Researcher: The target is ribonuclease P protein component 4 from a Thermoplasmatota archaeon.

Target sequence: MARRVKKKVQQQIGEKRINRLFTVAKHQAKQGNIDYANNATRIARRIAMKTTQSLPKHYKHLLCKHCHHYLYPPITCRTRIDNGMKTITCFHCQKHSRYPYKPRK

Starting nanobody, numbered sequentially: QVQLVESGGGLVQPGGSLRLSCAASRSVSSFLLYGWYRQAPGKERESVASHTKGSPPWYADSVKGRFTISRDNAKNTVYLQMNSLKPEDTAVYYCTTLLSPSNKLSWGQGTQVTVSS

In silico complex, binder last:
């Protein structure tokens, strides 16, 4: 009983830390501090693993599928939208990731 | 490591043009990405143009059609051609590069561009 409450509290704290770290990553990447952005998201991934959480889907899409580096167009990746597909090319590993593109209303 | 030295900044009237140069201590053909940032007084730095191997150049919406990024491999130099300059383009401009799968940009010292209104 106490162990279950501790786990849920740890996951709530971890979730808040993860959100803050992705906010920091965006701010740092926008200013060209790519190493700081990657460090912030690396810590966020470690928190998710440590607390047995998966990253929210919208954060998962901000990391390269292959090397897990922070994706911030146009500095760390290139984004193309072609025929209903979004293709992201990571500049770190130079691999491609493809996703269905959702049109804006 | 790479050393980057910008030049070509200055004072220009609105509608004028400038070409910024960035001399590099390593072959520009080996850059994974090269680009330009700018920082206006009281504002955060922002990327204005970049080019990566195997892709077309990218431009921020605020400069599309007016700015052109290029390189001269023989002179080991990256350029930013700035046309139809506006007072809003007033900033310190920084040349940047990414040499390897490293996640750290290399930066020049900056060159001041002032567009008087």
């Amino acid at each position: 009983m106490a162990r279950r409450v501790k786990k849920k509290v740890q996951q709530q704290i971890g979730e808040k830390r993860i959100n803050r770290l992705f906010t920091v990553a965006k701010h740092q990447a926008k200013q060209g501090n790519i190493d700081y952005a990657n460090n912030a998201t690396r810590i966020a991934r470690r928190i998710a693993m440590k607390t047995t959480q998966s990253l929210p889907k919208h954060y998962k899409h901000l990391l390269c599928k292959h090397c897990h580096h922070y994706l911030y167009p146009p500095i760390t990746c290139r984004t193309r939208i072609d025929n209903g597909m979004k293709t992201i090319t990571c500049f770190h590993c130079q691999k491609h990731s493809r996703y269905p593109y959702k049109p804006r209303k | 490591q790479v050393q980057l030295v910008e030049s070509g900044g200055g004072l220009v009237q609105p509608g004028g043009s400038l070409r910024l140069s960035c001399a590099a201590s390593r072959s520009v053909s080996s850059f994974l990405l090269y680009g330009w940032y700018r920082q206006a007084p009281g504002k955060e730095r922002e990327s204005v143009a970049s080019h990566t191997k195997g892709s077309p150049p990218w431009y921020a919406d605020s400069v599309k059609g007016r700015f052109t990024i290029s390189r001269d491999n023989a002179k080991n130099t990256v350029y930013l051609q700035m046309n139809s300059l506006k007072p809003e383009d007033t900033a310190v401009y920084y040349c940047t590069t990414l040499l390897s799968p490293s996640n750290k940009l290399s930066w020049g010292q900056g060159t001041q561009v002032t567009v008087s209104s």

Modeller: All structures and binding outcomes here are computed, and none has been measured.

Researcher: Is the interaction likely to be reinforced by S55G?

Modeller: No, likely undermined, and badly. The binder's Ser55, in CDR2, only grazes the target's Arg78, yet glycine leaves no reliable pose. Such a faint contact doesn't explain the loss, though glycine may loosen the loop.

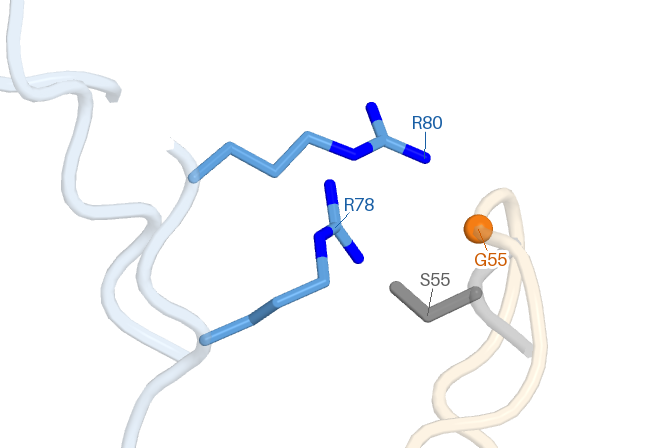
S55G near the target's Arg78 and Arg80, with the old side chain gray, the new one orange and target residues blue. In every panel, a dashed line is a polar contact in that particular model; the discussion ignores those that don't recur across predictions.

Researcher: Does P56A make the binder stickier?

Modeller: No, it is predicted to be less sticky. Pro56 in CDR2 brushes the target's Arg80, while alanine makes no lasting contact. Proline restricts the backbone, so its value may lie in shaping the loop.

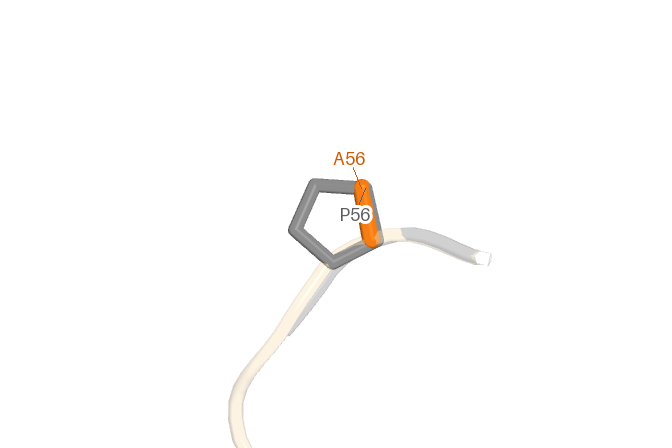
P56A, with the old binder laid onto the new pose and no target residue close enough to draw.

Researcher: Is the P56R mutant worse at binding than the current lead?

Modeller: Yes, it is predicted to be far worse, with no dependable pose. It gives up the same proline and may also bring a positive charge near the target's Arg78 and Arg80.

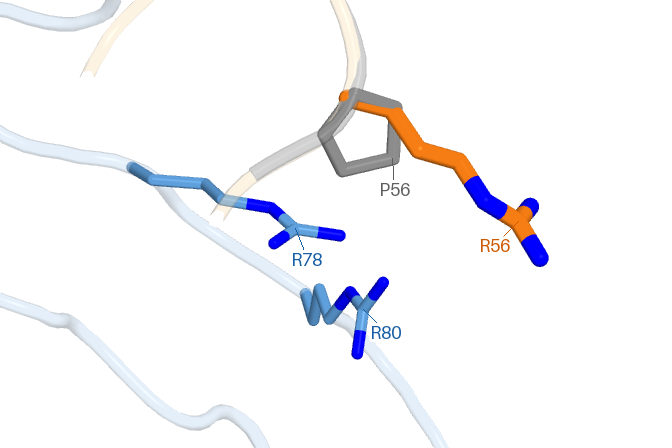
P56R laid onto the earlier design's pose, beside the target's Arg78 and Arg80.

Researcher: Is binding lower or higher after G54Y with N103H?

Modeller: Much lower, by prediction. In CDR2, Gly54 skims the target's Arg78. In CDR3, Asn103 forms a backbone-to-backbone hydrogen bond with the target's Asp35 and rests against its His69. The mutant has no convincing pose. Either ring could crowd its site, but their effects can't be separated.

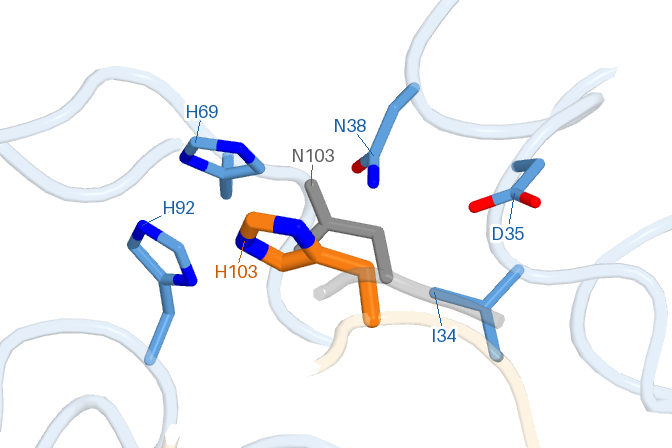
N103H near the target's Asp35, Asn38 and His69.

Researcher: What's the binding outcome of S55A?

Modeller: A large predicted reduction, again without a trustworthy pose. Alanine fares as poorly as glycine, so extra flexibility alone isn't the explanation. Both lack serine's hydroxyl, which may support the loop in a way its light touch on the target's Arg78 doesn't reveal.

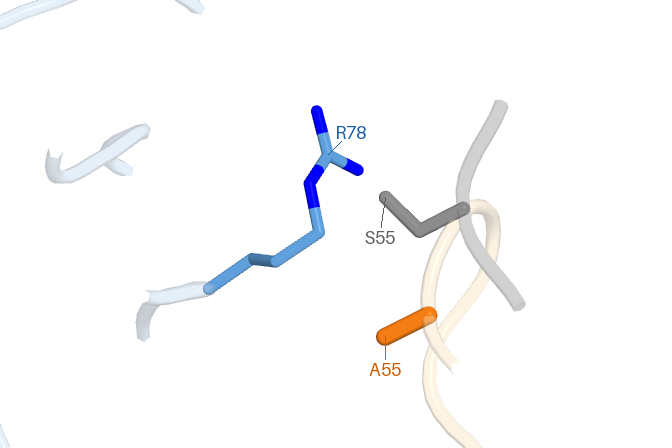
S55A beside the target's Arg78.

Researcher: Does L33M do anything to binding?

Modeller: Yes, it strengthens predicted binding. The binder's Leu33, in CDR1, lies against the target's Ile75. Methionine keeps that contact and also reaches Phe91, so its longer, flexible side chain may fit this hydrophobic patch better. This mutant becomes the current lead.

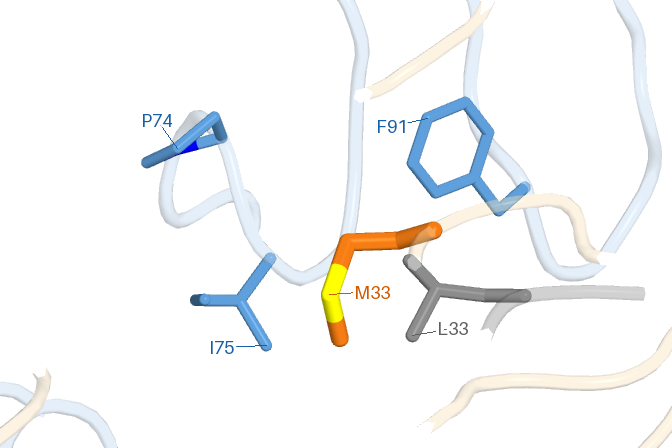
L33M with the target's Pro74, Ile75 and Phe91.

Researcher: Is the interaction likely to be reinforced by L98S?

Modeller: No, likely severely undermined. Leu98 in CDR3 sits against the target's Phe91, and small, polar serine holds no stable contact. The binder's Ser100 also loses its hydrogen bond to the target's Gln94, although Pro101 gains contact with His92. Position 98 seems to need bulk to cover Phe91.

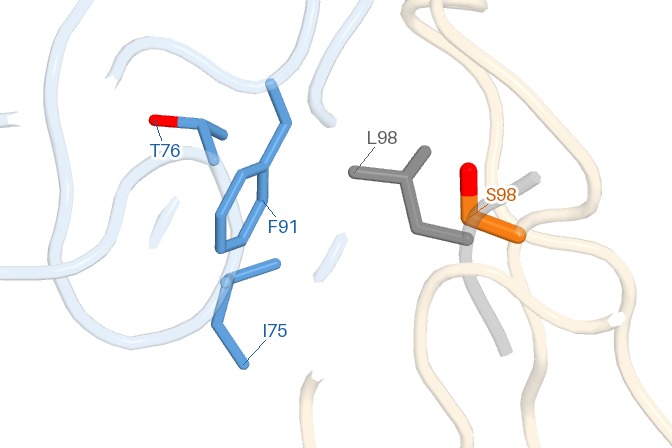
L98S near the target's Ile75, Thr76 and Phe91.

Researcher: Does T52Y make it stickier?

Modeller: No, far less sticky in the prediction. The binder's Thr52, in CDR2, nestles against the target's Phe91, and with tyrosine no credible pose emerges. There is probably too little room for a large ring here.

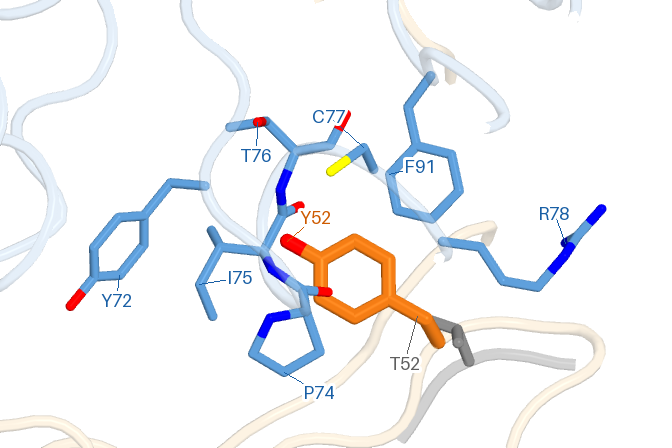
T52Y laid onto the earlier design's pose, among the target's Pro74, Ile75, Arg78 and Phe91.

Researcher: Is L98Y worse at binding than the current lead?

Modeller: No, it is predicted to be better. Where leucine meets the target's Phe91, tyrosine also spans Thr76 and His92. The binder's Ser100 gains hydrogen bonds to the backbone of Phe91 and His92, and its Leu32 now touches the target's Gln94. The broad ring appears to fill this surface and help seat CDR3. The current lead now carries L33M and L98Y.

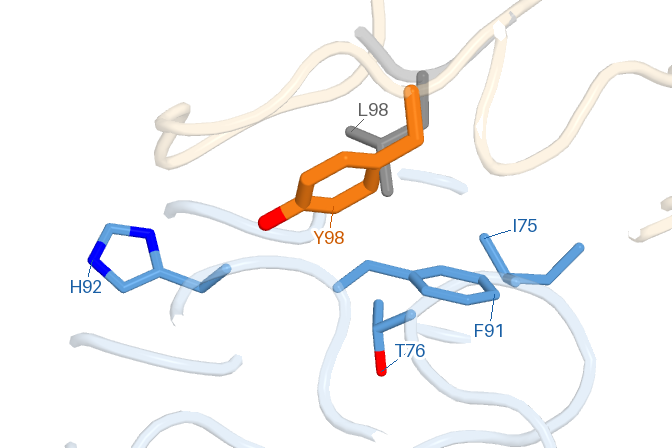
L98Y against the target's Thr76, Phe91 and His92.

Researcher: Is binding lower or higher after N103S?

Modeller: Neither; the prediction is essentially the same. In the current lead, Asn103 leans on the target's Asp35, pairs with its backbone and hydrogen-bonds to Asn38. Serine retains only the backbone pairing, suggesting that the other contacts are dispensable. The lead keeps asparagine.

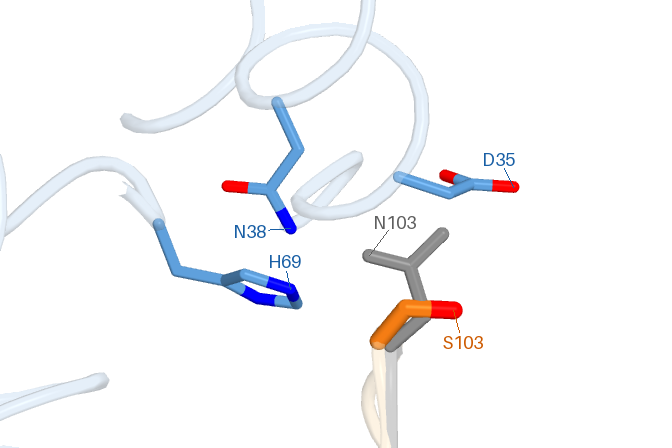
N103S near the target's Asp35, Asn38 and His69.

Researcher: What's the outcome of S100V together with K104R?

Modeller: A reduction in predicted binding. In CDR3, Ser100 hydrogen-bonds to the target's Gln94 and to the backbone of Phe91 and His92. Valine, lacking a hydroxyl, merely rests on Gln94. Lys104 lies against the target's Asp35, which arginine hardly reaches despite sharing lysine's charge.

Elsewhere, the binder's Leu32 loses Gln94, Tyr98 loses His92, and Asn103 loses its backbone bond to Asp35. The loop seems to sit less snugly, but either change could be responsible.

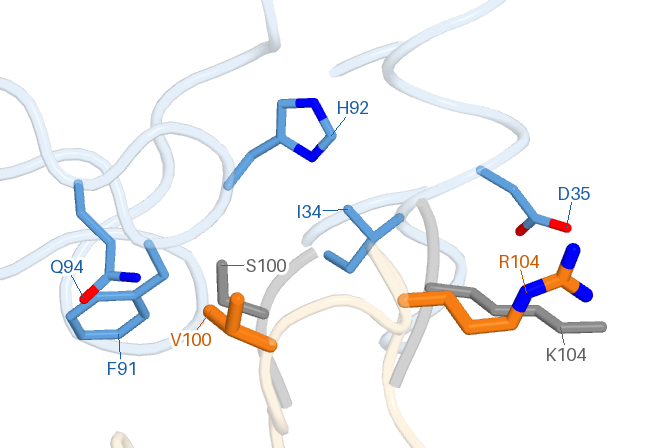
S100V and K104R with the target's Asp35, Phe91, His92 and Gln94.

Researcher: Does L105E do anything to binding?

Modeller: Yes, it is expected to weaken it greatly. Leu105 in CDR3 tucks against the target's Gly32, Ile34 and Ile75, while glutamate yields no reliable pose. Burying a charge in that nonpolar patch is probably costly.

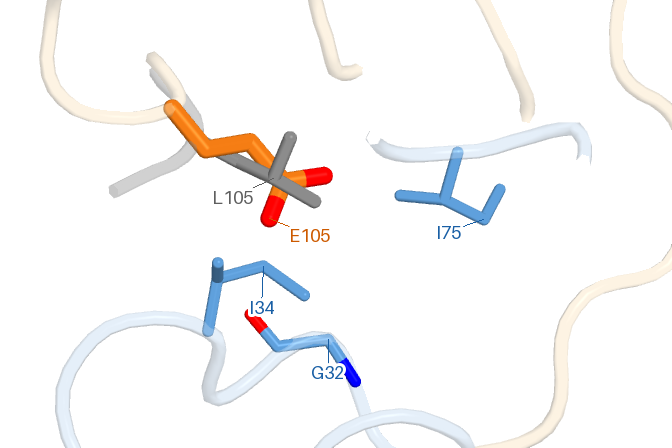
L105E laid onto the earlier design's pose, by the target's Gly32, Ile34 and Ile75.

Researcher: Is the interaction likely to be reinforced by P101G?

Modeller: No, likely left as is. Pro101 in CDR3 just brushes the target's His92, whereas glycine hydrogen-bonds to it through the backbone. Meanwhile, the binder's Ser100 loses its bonds to the Phe91 and His92 backbone and its packing against Gln94. Gains and losses may cancel, and proline stays.

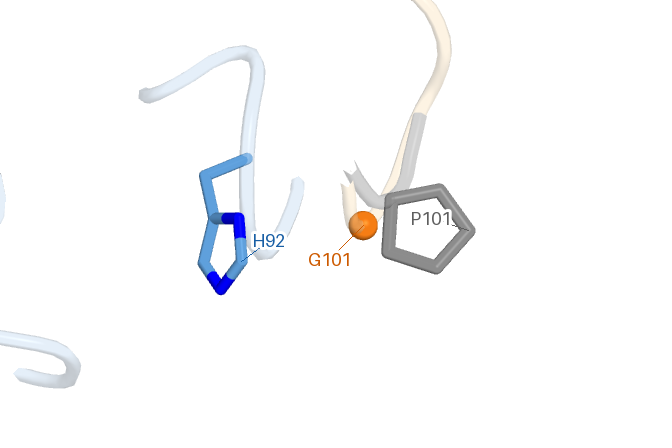
P101G beside the target's His92.

Researcher: Does L105H make the binder stickier?

Modeller: No, it is modelled as much less sticky, and the pose becomes uncertain. Histidine is mostly uncharged, so charge alone is unlikely to explain both results here. The target's Gly32, Ile34 and Ile75 seem to favor a hydrophobic side chain like leucine.

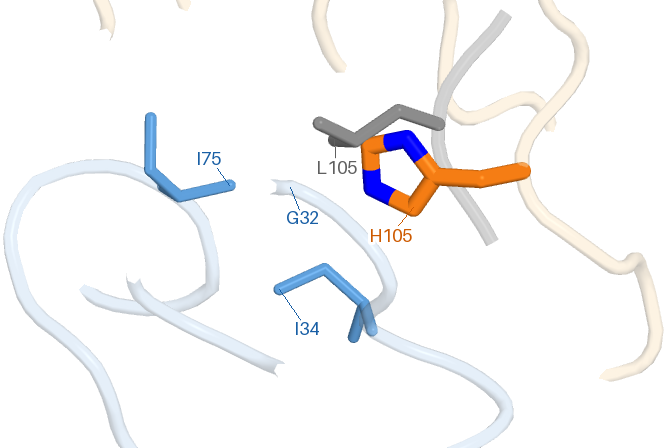
L105H near the target's Gly32, Ile34 and Ile75.

Researcher: Is the mutant with M33L and N103G worse than the current lead?

Modeller: Yes, far worse in predicted binding. The restored Leu33 touches the target's Ile75 and Phe91, as methionine does. Gly103 bonds to the target's Asn38 through its backbone but loses Asp35. The binder's Tyr37 also loses Ile75, and new hydrogen bonds from Thr52 to the target's Pro74 and from Pro101 to His92 don't compensate.

Serine at 103 keeps the Asp35 backbone bond and is tolerated, so losing that bond may matter. However, this mutant also undoes an earlier gain, so glycine can't take all the blame.

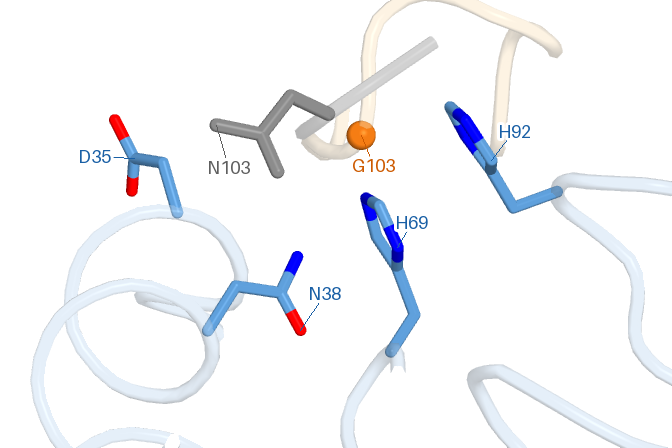
N103G near the target's Asp35, Asn38, His69 and His92.

Researcher: Is binding lower or higher after L32M with G54A?

Modeller: Neither; it is computed to be about equal. In CDR1, Met32 covers the target's Phe91 and Gln94 just as leucine does. Gly54 skims the target's Arg80, and alanine skims both Arg78 and Arg80, while the binder's Lys53 loses its backbone hydrogen bond to Arg78. These modest changes seem tolerated together, but neither is carried forward.

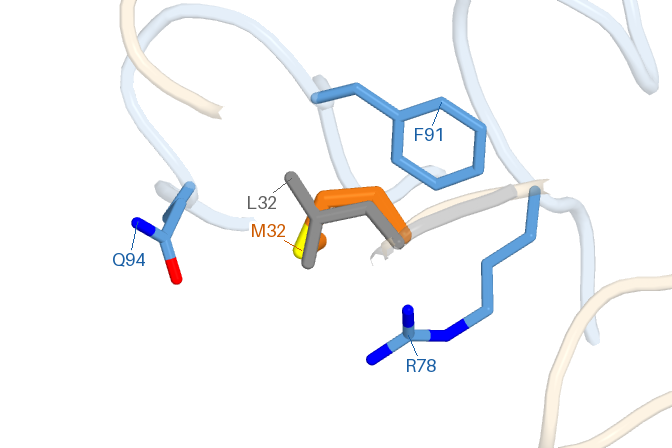
L32M with the target's Arg78, Phe91 and Gln94.

Researcher: What's the outcome of T52P with W58E?

Modeller: A predicted improvement, and this mutant becomes the current lead. In CDR2, Pro52 keeps threonine's contact with the target's Phe91 and adds Pro74. Glu58 lies against Pro74 as tryptophan does, and the binder's Ser55 now settles onto the target's Arg78.

Compact proline may fit where tyrosine seems too large, while also stiffening the loop. Glutamate may suit this positively charged target, though it shows no salt bridge. Neither change appears alone, so the credit belongs to the pair.

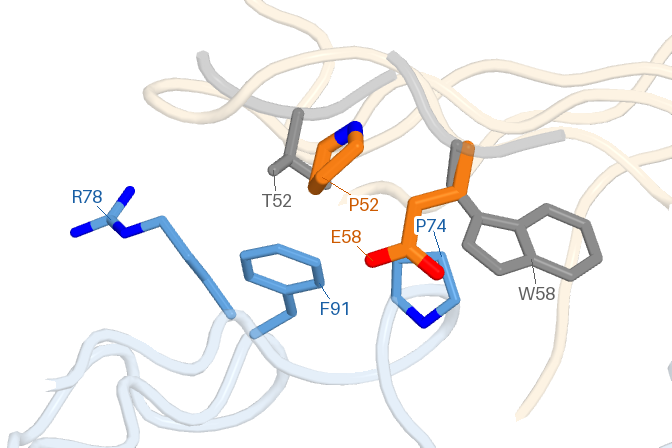
T52P and W58E with the target's Pro74, Arg78 and Phe91.

Researcher: Which design is best overall?

Modeller: The one carrying L33M, T52P, W58E and L98Y. It is predicted to bind far better than the starting nanobody, and its modelled interface is confident.

Final sequence: QVQLVESGGGLVQPGGSLRLSCAASRSVSSFLMYGWYRQAPGKERESVASHPKGSPPEYADSVKGRFTISRDNAKNTVYLQMNSLKPEDTAVYYCTTYLSPSNKLSWGQGTQVTVSS

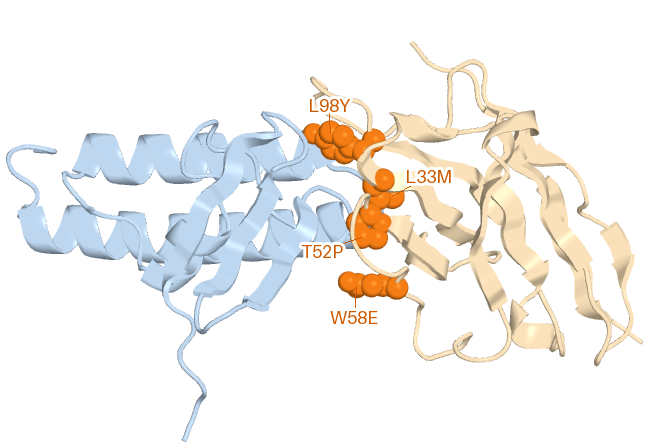
The whole final complex, with the target pale blue, the binder pale orange and side chains that differ from the start as orange spheres.

Researcher: What does this target want from a binder?

Modeller: The predictions favor close nonpolar packing around the target's Pro74, Ile75 and Phe91. On the binder, that means methionine at 33, a broad aromatic at 98, a compact residue at 52 and leucine at 105, which also covers the target's Gly32 and Ile34. Pro52 is favored alongside Glu58, and position 32 appears to accept leucine or methionine.

Around that core, they favor keeping the binder's Ser100 by the target's His92 and Gln94, Lys104 against Asp35, and asparagine or serine at 103 for the backbone bond to Asp35. Framework residues Tyr37, Glu44, Arg45 and Trp107 contact the target's Gln31 to Asn33 stretch, though no mutant probes their importance.

The predictions argue against a large ring at 52, a small polar residue at 98, and charged or polar residues at 105. They also favor leaving Ser55 and Pro56 alone, since even these lightly touching residues are costly to replace.